# A minibinder against a Bacillota MurNAc-LAA domain protein

The starting design is a 64-residue minibinder that lays its third strand along a loop of the target, a MurNAc-LAA domain-containing protein from Bacillota. Every structure and binding outcome here comes from prediction, not measurement.

Target sequence: MFLLGFGANVLFFNDDSIEVYANNNMETIVIDAGHGGYDVGCIALDGTQEKDITLDIALSTGELLEEAGYNVVYTRTSDNVSWPEDNKEDLQSRIDIAEDADANYYISIHINSSDYNDGASGYETYVDFNDDEMVEMAESIHAQLKLLNYAQDRGLVDTNETPLYVVSNNSIPALLLEVGFITDTNDFNYMVNNGDDLAQAIANGIMNSIETEEISKEV

Starting binder sequence: MDERLREALREAGFRLVNRRVYYPADSYDREKFERAKRIVEEHGYQVKDVIRHHELGVIILNLE

Computed backbone of the complex, before any changes:
């Protein structure tokens, strides 16, 4: 390890490279796998449960963010949930985890369903339209998902008009992504077989948005 | 969006926000769906697709 000085700045170099300044990934991101434990979520025709798909995608997304140097906190990492079997206490416990971690961002991963045999498919994100940074992050995620060509981009839904607990009651800037419809054969097959591609797109969308915001603050 | 449609839906117990019609998911949601669809069609709109939104506990009719 050797030392290079640049006035008030100090750079440390070794084989494991150390970024003092331009590559600061100290932001804390909460990744929330929807449902879990007692709450299975939606169920696919073959019996596959939403909670298992959301967990797989959430863990893969978090791993990619960790590899990029972010601090990742999960609301759950398995089917063993830390909260009671009560919907409100469940949702509040997820928020409490994020607030206790002093997180910068809260990303919830869910899956839609439709019982109406109407061809409903595609992804959408619930976000507070008054939170410009989180709107930009939602758009960044959707841009990456669009590159996969797996499903329809249903756009963003404003939580000021359609309140959603983990976004609307969260002191941490938040969004909730519905990745597709478990009831649509194409969406379902993609989510089950290509979850790693989804995780990469979500992680890229998050990281690109954070990097863009950091550049804007410097200008 | 047609203000007459918004009022007709509201009077029937439905909520219109932009191009989405919301109502609580319950044991009568199929009957409510048919009623909401009829009101929508009478005002010149069509239901594109429907979401059963588990997190919100609602049925959402997306209009076109």
């Amino acid at each position: 390890m050797f030392l290079l000085g640049f006035g008030a700045n100090v750079l440390f170099f070794n084989d494991d490279s150390i970024e003092v300044y331009a590559n600061n990934n100290m932001e804390t991101i909460v990744i929330d796998a929807g449902h879990g434990g007692y709450d299975v979520g939606c169920i696919a025709l073959d019996g596959t449960q939403e909670k298992d798909i959301t967990l797989d995608i959430a863990l893969s997304t978090g791993e990619l963010l960790e590899e990029a140097g972010y601090n990742v906190v999960y609301t759950r990492t398995s089917d063993n949930v830390s909260w009671p079997e009560d919907n409100k206490e469940d949702l509040q416990s997820r928020i409490d985890i994020a607030e206790d971690a002093d997180a910068n961002y809260y990303i919830s991963i869910h899956i839609n369903s439709s019982d109406y045999n109407d061809g409903a498919s595609g992804y959408e994100t619930y976000v507070d339209f008054n939170d410009d940074e989180m709107v930009e992050m939602a758009e960044s995620i959707h841009a990456q998902l669009k590159l996969l060509n797996y499903a329809q981009d249903r756009g963003l839904v404003d939580t000021n008009e359609t309140p959603l607990y983990v976004v609307s009651n969260n002191s941490i800037p938040a969004l909730l992504l519905e990745v597709g419809f478990i009831t649509d054969t194409n969406d379902f097959n993609y989510m089950v077989n290509n979850g790693d591609d989804l995780a990469q797109a979500i992680a890229n969308g998050i990281m690109n948005s954070i990097e863009t915001e950091e550049i804007s603050k410097e200008v | 969006m047609d203000e007459r449609l918004r009022e007709a839906l509201r009077e029937a117990g439905f909520r219109l926000v932009n191009r989405r019609v919301y109502y609580p998911a319950d044991s009568y949601d199929r009957e409510k769906f048919e009623r909401a669809k009829r009101i929508v069609e009478e005002h010149g709109y069509q239901v594109k697709d429907v979401i059963r939104h588990h997190e919100l506990g609602v049925i959402i009719l997306n209009l076109e």

Binder Val50 and Arg52 make backbone hydrogen bonds to the target's Ser113–Asp118 loop, while helix 2 rests against target Tyr116. The binder loop after strand 3 reaches target His35, His110 and Leu164, and the first two strands face target Glu161 and Thr162. Mutations always refer to the binder.

## The loops and strands facing the target

The first variant combines N18G, H53R, H54G and L56F. On the target, the original side chains hydrogen-bond to Glu161 (from Asn18), Tyr126 and Glu178 (from His53) and Ser113 (from His54), while binder Leu56 lies against Thr162 and Leu164. The variant comes out far behind the start in the prediction. It has no reliable placement, so contacts cannot explain the loss, though two new glycines may loosen the loops.

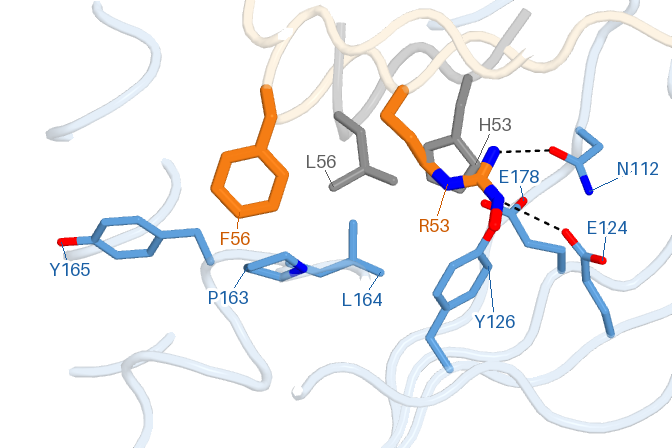
H53R and L56F near target Tyr126, Leu164 and Glu178, with old side chains gray, new ones orange and target residues blue. In every panel, a dashed line is a polar contact in that particular model; the text follows the consensus of the predictions, so the two can differ.

V17K, N18E, R20Y and K48H come next. Binder Val17 and Asn18 touch target Glu161, Arg20 bonds to target Glu124 and Tyr126, and Lys48 grazes target Asp118 and Gln152. By the model, this variant is much less likely to bind. No dependable complex emerges; losing the Arg20 salt bridge is one possible cause.

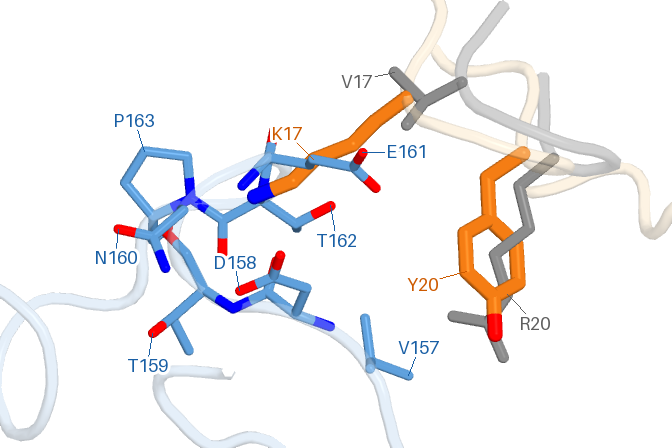
R20Y and V17K, laid onto the earlier pose, beside target Val157 through Pro163.

R20I and R52P replace two arginines that form salt bridges with target Glu124 and Asp115, respectively. The modelled interaction gets far weaker, and the binder's position is uncertain. Both charges are gone, and proline, which lacks an amide hydrogen, may also disturb backbone pairing with target Ser113.

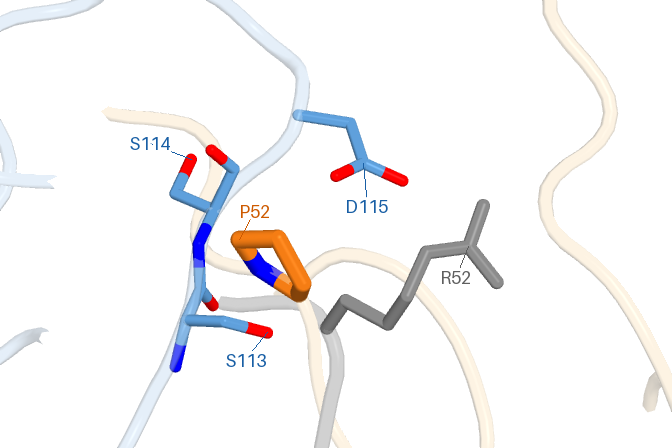
R52P, laid onto the earlier pose, beside target Ser113, Ser114 and Asp115.

R15E and L56F alter an arginine that skims target Glu161 and the leucine against target Thr162 and Leu164. The pair is predicted to impair binding severely, again without a settled pose. Both variants carrying Phe56 fare badly, which suggests the ring fits poorly, but neither isolates it.

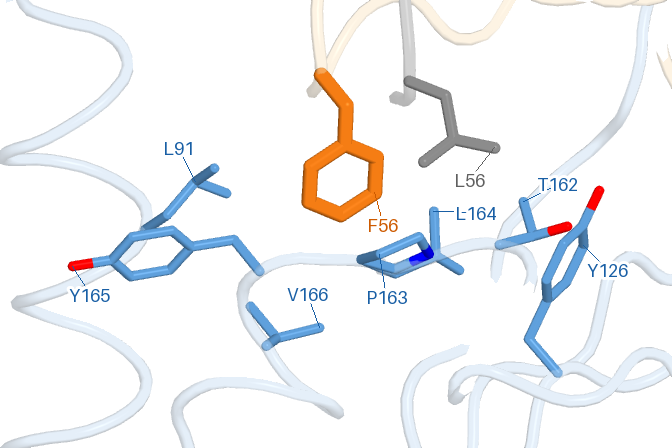
L56F among target Tyr126, Thr162 and Leu164.

## Strand 3 and the target's Tyr116 loop

Still on the starting design, N18H, F33L, V50W and R52T change binder residues touching target Glu161 (Asn18), Tyr116 (Phe33 and Val50) and Ser113 and Asp115 (Arg52). This variant falls behind in the prediction. Binder Thr52 adds hydrogen bonds but gives up the salt bridge, Trp50 loses the backbone bond to target Asp118, and Leu33 hardly reaches target Tyr116. These losses may outweigh the gains.

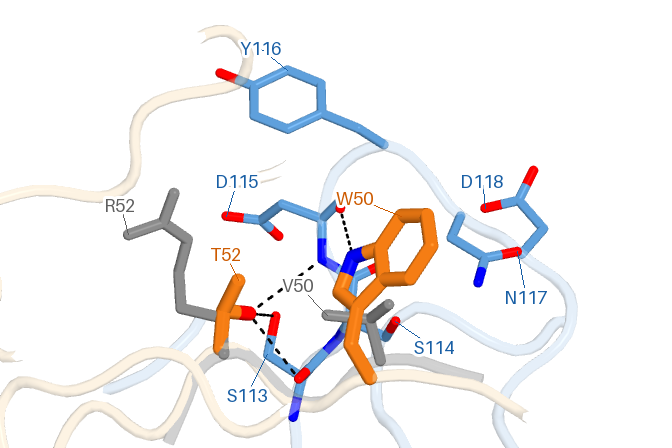
V50W and R52T along target Ser113 through Asp118.

D29A and V50T both sit by target Tyr116, which binder Asp29 brushes and Val50 leans against. The modelled interaction gets stronger, and this becomes the running best. Thr50 keeps valine's contacts and adds side-chain hydrogen bonds to target Ser114 and Asp118. A hydroxyl on a valine-sized residue plausibly suits this polar loop, although D29A may contribute.

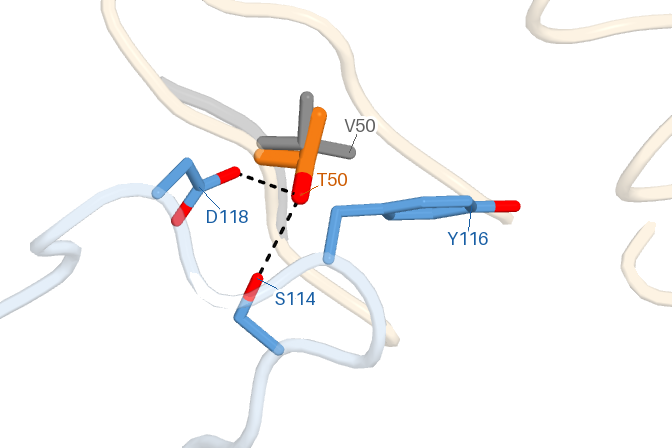
V50T with target Ser114, Tyr116 and Asp118.

## Around target His110 and Tyr126

R15A, R30M, I51V and E55R are made on that design. Binder Arg15 bonds to the backbone of target Glu161, Arg30 and Ile51 touch target Tyr116 and Phe181, and Glu55 hydrogen-bonds to target His35 and His110. The prediction puts this variant far behind. Binder Arg55 loses both histidine bonds and approaches the like-charged target Arg94, while Ala15 loses contact and Arg20 its salt bridge. The charge reversal is a likely, but unisolated, cause.

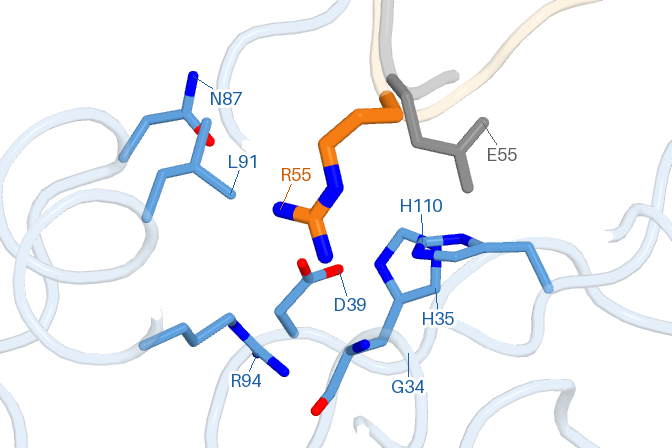
E55R near target His35, Leu91, Arg94 and His110.

Another variant carries R6K, N18K, F33Y and H53S. Binder Arg6 has no lasting contact, Asn18 bonds to target Glu161, Phe33 meets target Tyr116, and His53 bonds to target Tyr126 and Glu178. It is more likely to bind, by the model, and all four mutations carry forward. Binder Lys18 now forms a salt bridge with Glu161, a possible source of the gain, and Tyr33 keeps the ring contact. Ser53 makes no stable contact, so the histidine's bonds appear dispensable here.

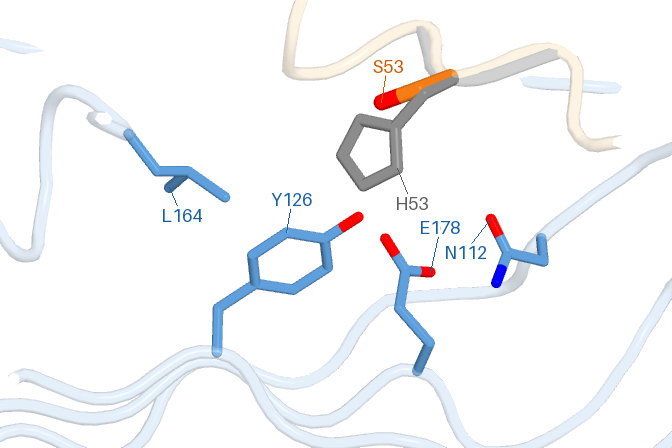
H53S near target Asn112, Tyr126, Leu164 and Glu178.

## The rim at target Arg154 and Glu161

F14M and N62V affect binder Phe14, which has no regular target partner, and Asn62, which just reaches target Arg154. Predicted binding is about the same, so neither is kept. The new side chains stay equally peripheral, which probably accounts for the small effect.

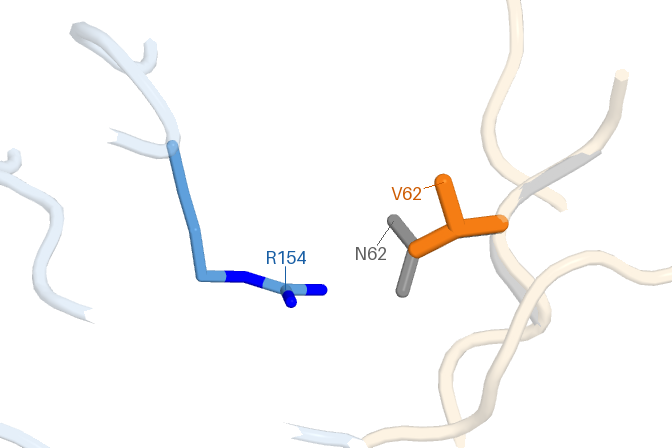
N62V beside target Arg154.

R15E, V17I, Y23F and V58A follow. Binder Arg15 and Val17 contact target Glu161, Tyr23 grazes target Tyr116, and Val58 has no consistent contact. The set comes out ahead in the prediction and becomes the running best. Ile17 still lies against Glu161, while the other three make no steady contact. Elsewhere, binder Glu55 and Ile59 gain packing against target Leu164 and Tyr116, so the benefit may be indirect. R15E is evidently tolerated here, which casts further suspicion on its earlier partner, L56F.

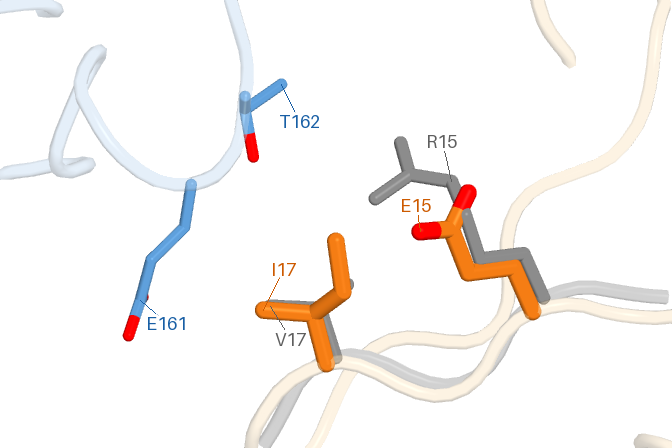
V17I and R15E beside target Glu161 and Thr162.

## Strand 3 and its neighbours

I17K, R20K, T50H and R52Q replace, in order, binder contacts with target Glu161, Glu124, the Tyr116 loop and Asp115. The modelled interaction weakens sharply. Binder His50 bonds extensively to the loop, but Lys17 scarcely reaches the target, and neither Lys20 nor Gln52 keeps its salt bridge. Positive charge alone seems insufficient at position 20, where arginine's reach may matter.

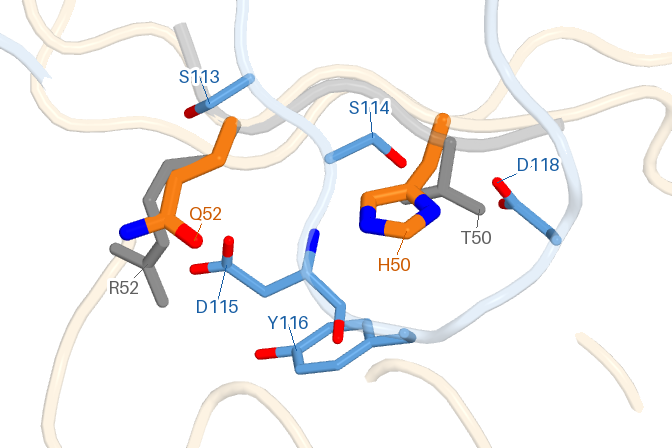
T50H and R52Q with target Ser113, Ser114, Asp115, Tyr116 and Asp118.

R52M and L56K change the arginine paired with target Asp115 and the leucine nestled against target Tyr126, Thr162 and Leu164. Together they are predicted to impair binding. Binder Met52 retains the backbone bonds without the salt bridge, and Lys56 trades the Leu164 contact for bonds to the target backbone. Either loss could be responsible.

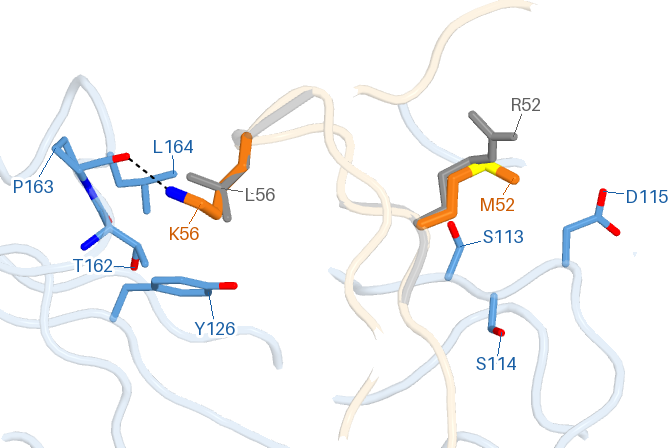
R52M and L56K with target Asp115, Tyr126, Thr162 and Leu164.

K18G, T50Y, R52E and I60A arrive together. Binder Lys18 and Arg52 pair with target Glu161 and Asp115, Thr50 bonds to target Ser114 and Asp118, and Ile60 skims target Tyr126. Binding becomes much less likely, by the model. Both salt bridges vanish, binder Tyr50 loses the bonds to Asp118, and Glu52 probably repels target Asp115.

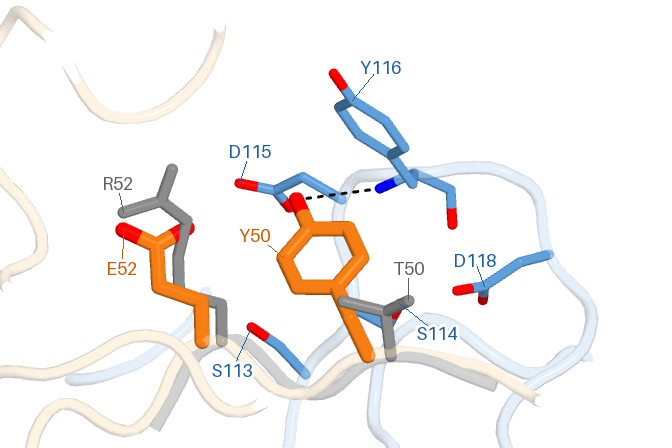
T50Y and R52E beside target Ser114, Asp115, Tyr116 and Asp118.

I17E, D49R, T50Y and H54D alter binder residues touching target Glu161 (Ile17), Ala120 and Arg154 (Asp49), the Tyr116 loop (Thr50) and Cys42 (His54). This variant lands far behind in the prediction and finds no trustworthy pose. Repulsion is a reasonable guess, since binder Glu17 would face target Glu161, and binder Arg49 target Arg154.

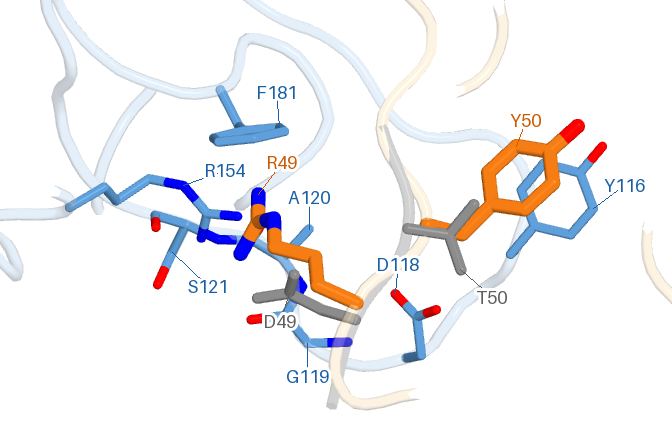
D49R and T50Y, laid onto the earlier pose, near target Tyr116, Asp118, Ala120 and Arg154.

K18G, R30P, T50Y and I59L replace the lysine paired with target Glu161 and three residues lying against target Tyr116. The modelled interaction gets much weaker. Binder Gly18, Pro30 and Leu59 lose their contacts, and neither Tyr33 nor Tyr50 rests against that target ring. Proline may distort helix 2, and tyrosine may be too bulky at position 50.

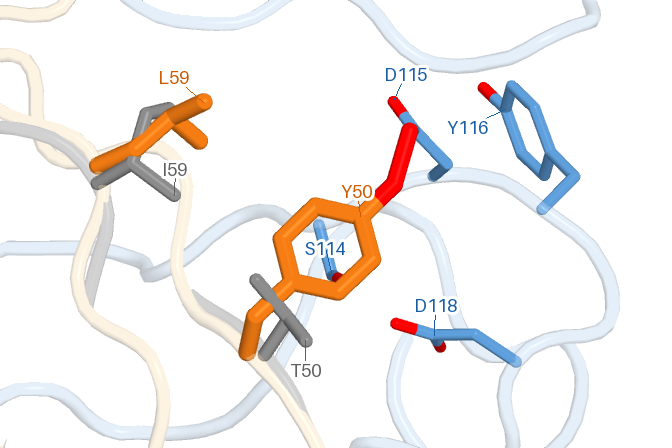
T50Y and I59L near target Ser114, Asp115, Tyr116 and Asp118.

## The whole interface

The overall best design carries R6K, R15E, V17I, N18K, Y23F, D29A, F33Y, V50T, H53S and V58A. It comes out far ahead of the start in the prediction, with a confidently modelled interface.

Final binder sequence: MDERLKEALREAGFELIKRRVYFPADSYAREKYERAKRIVEEHGYQVKDTIRSHELGAIILNLE

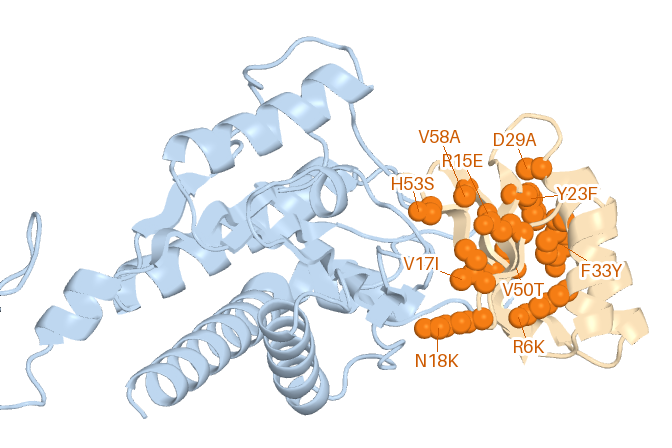
The final complex, with the target pale blue, the binder pale orange and side chains that differ from the start as orange spheres.

Because mutations always come in groups, preferences at single positions are inferences. The predictions favor a binder strand paired with the target's Ser113–Asp118 loop, with a small hydroxyl-bearing threonine at position 50 and arginine at 52 for target Asp115. Binder Arg30, Tyr33 and Ile59 supply long, aromatic and aliphatic side chains around target Tyr116.

They also favor complementary charges: binder Lys18 for target Glu161, Arg20 for target Glu124, and Asp49 for target Arg154. Binder Glu55 offers a carboxylate to target His35 and His110, while aliphatic Ile51 and Leu56 cover target Phe181 and Leu164. Serine suffices at position 53.

The predictions disfavor variants with large rings at binder position 50, phenylalanine or lysine at 56, replacement of Arg20 or Arg52, charge reversal at 49 or 55, glycine in the contacting loops, or proline in helix 2 or strand 3.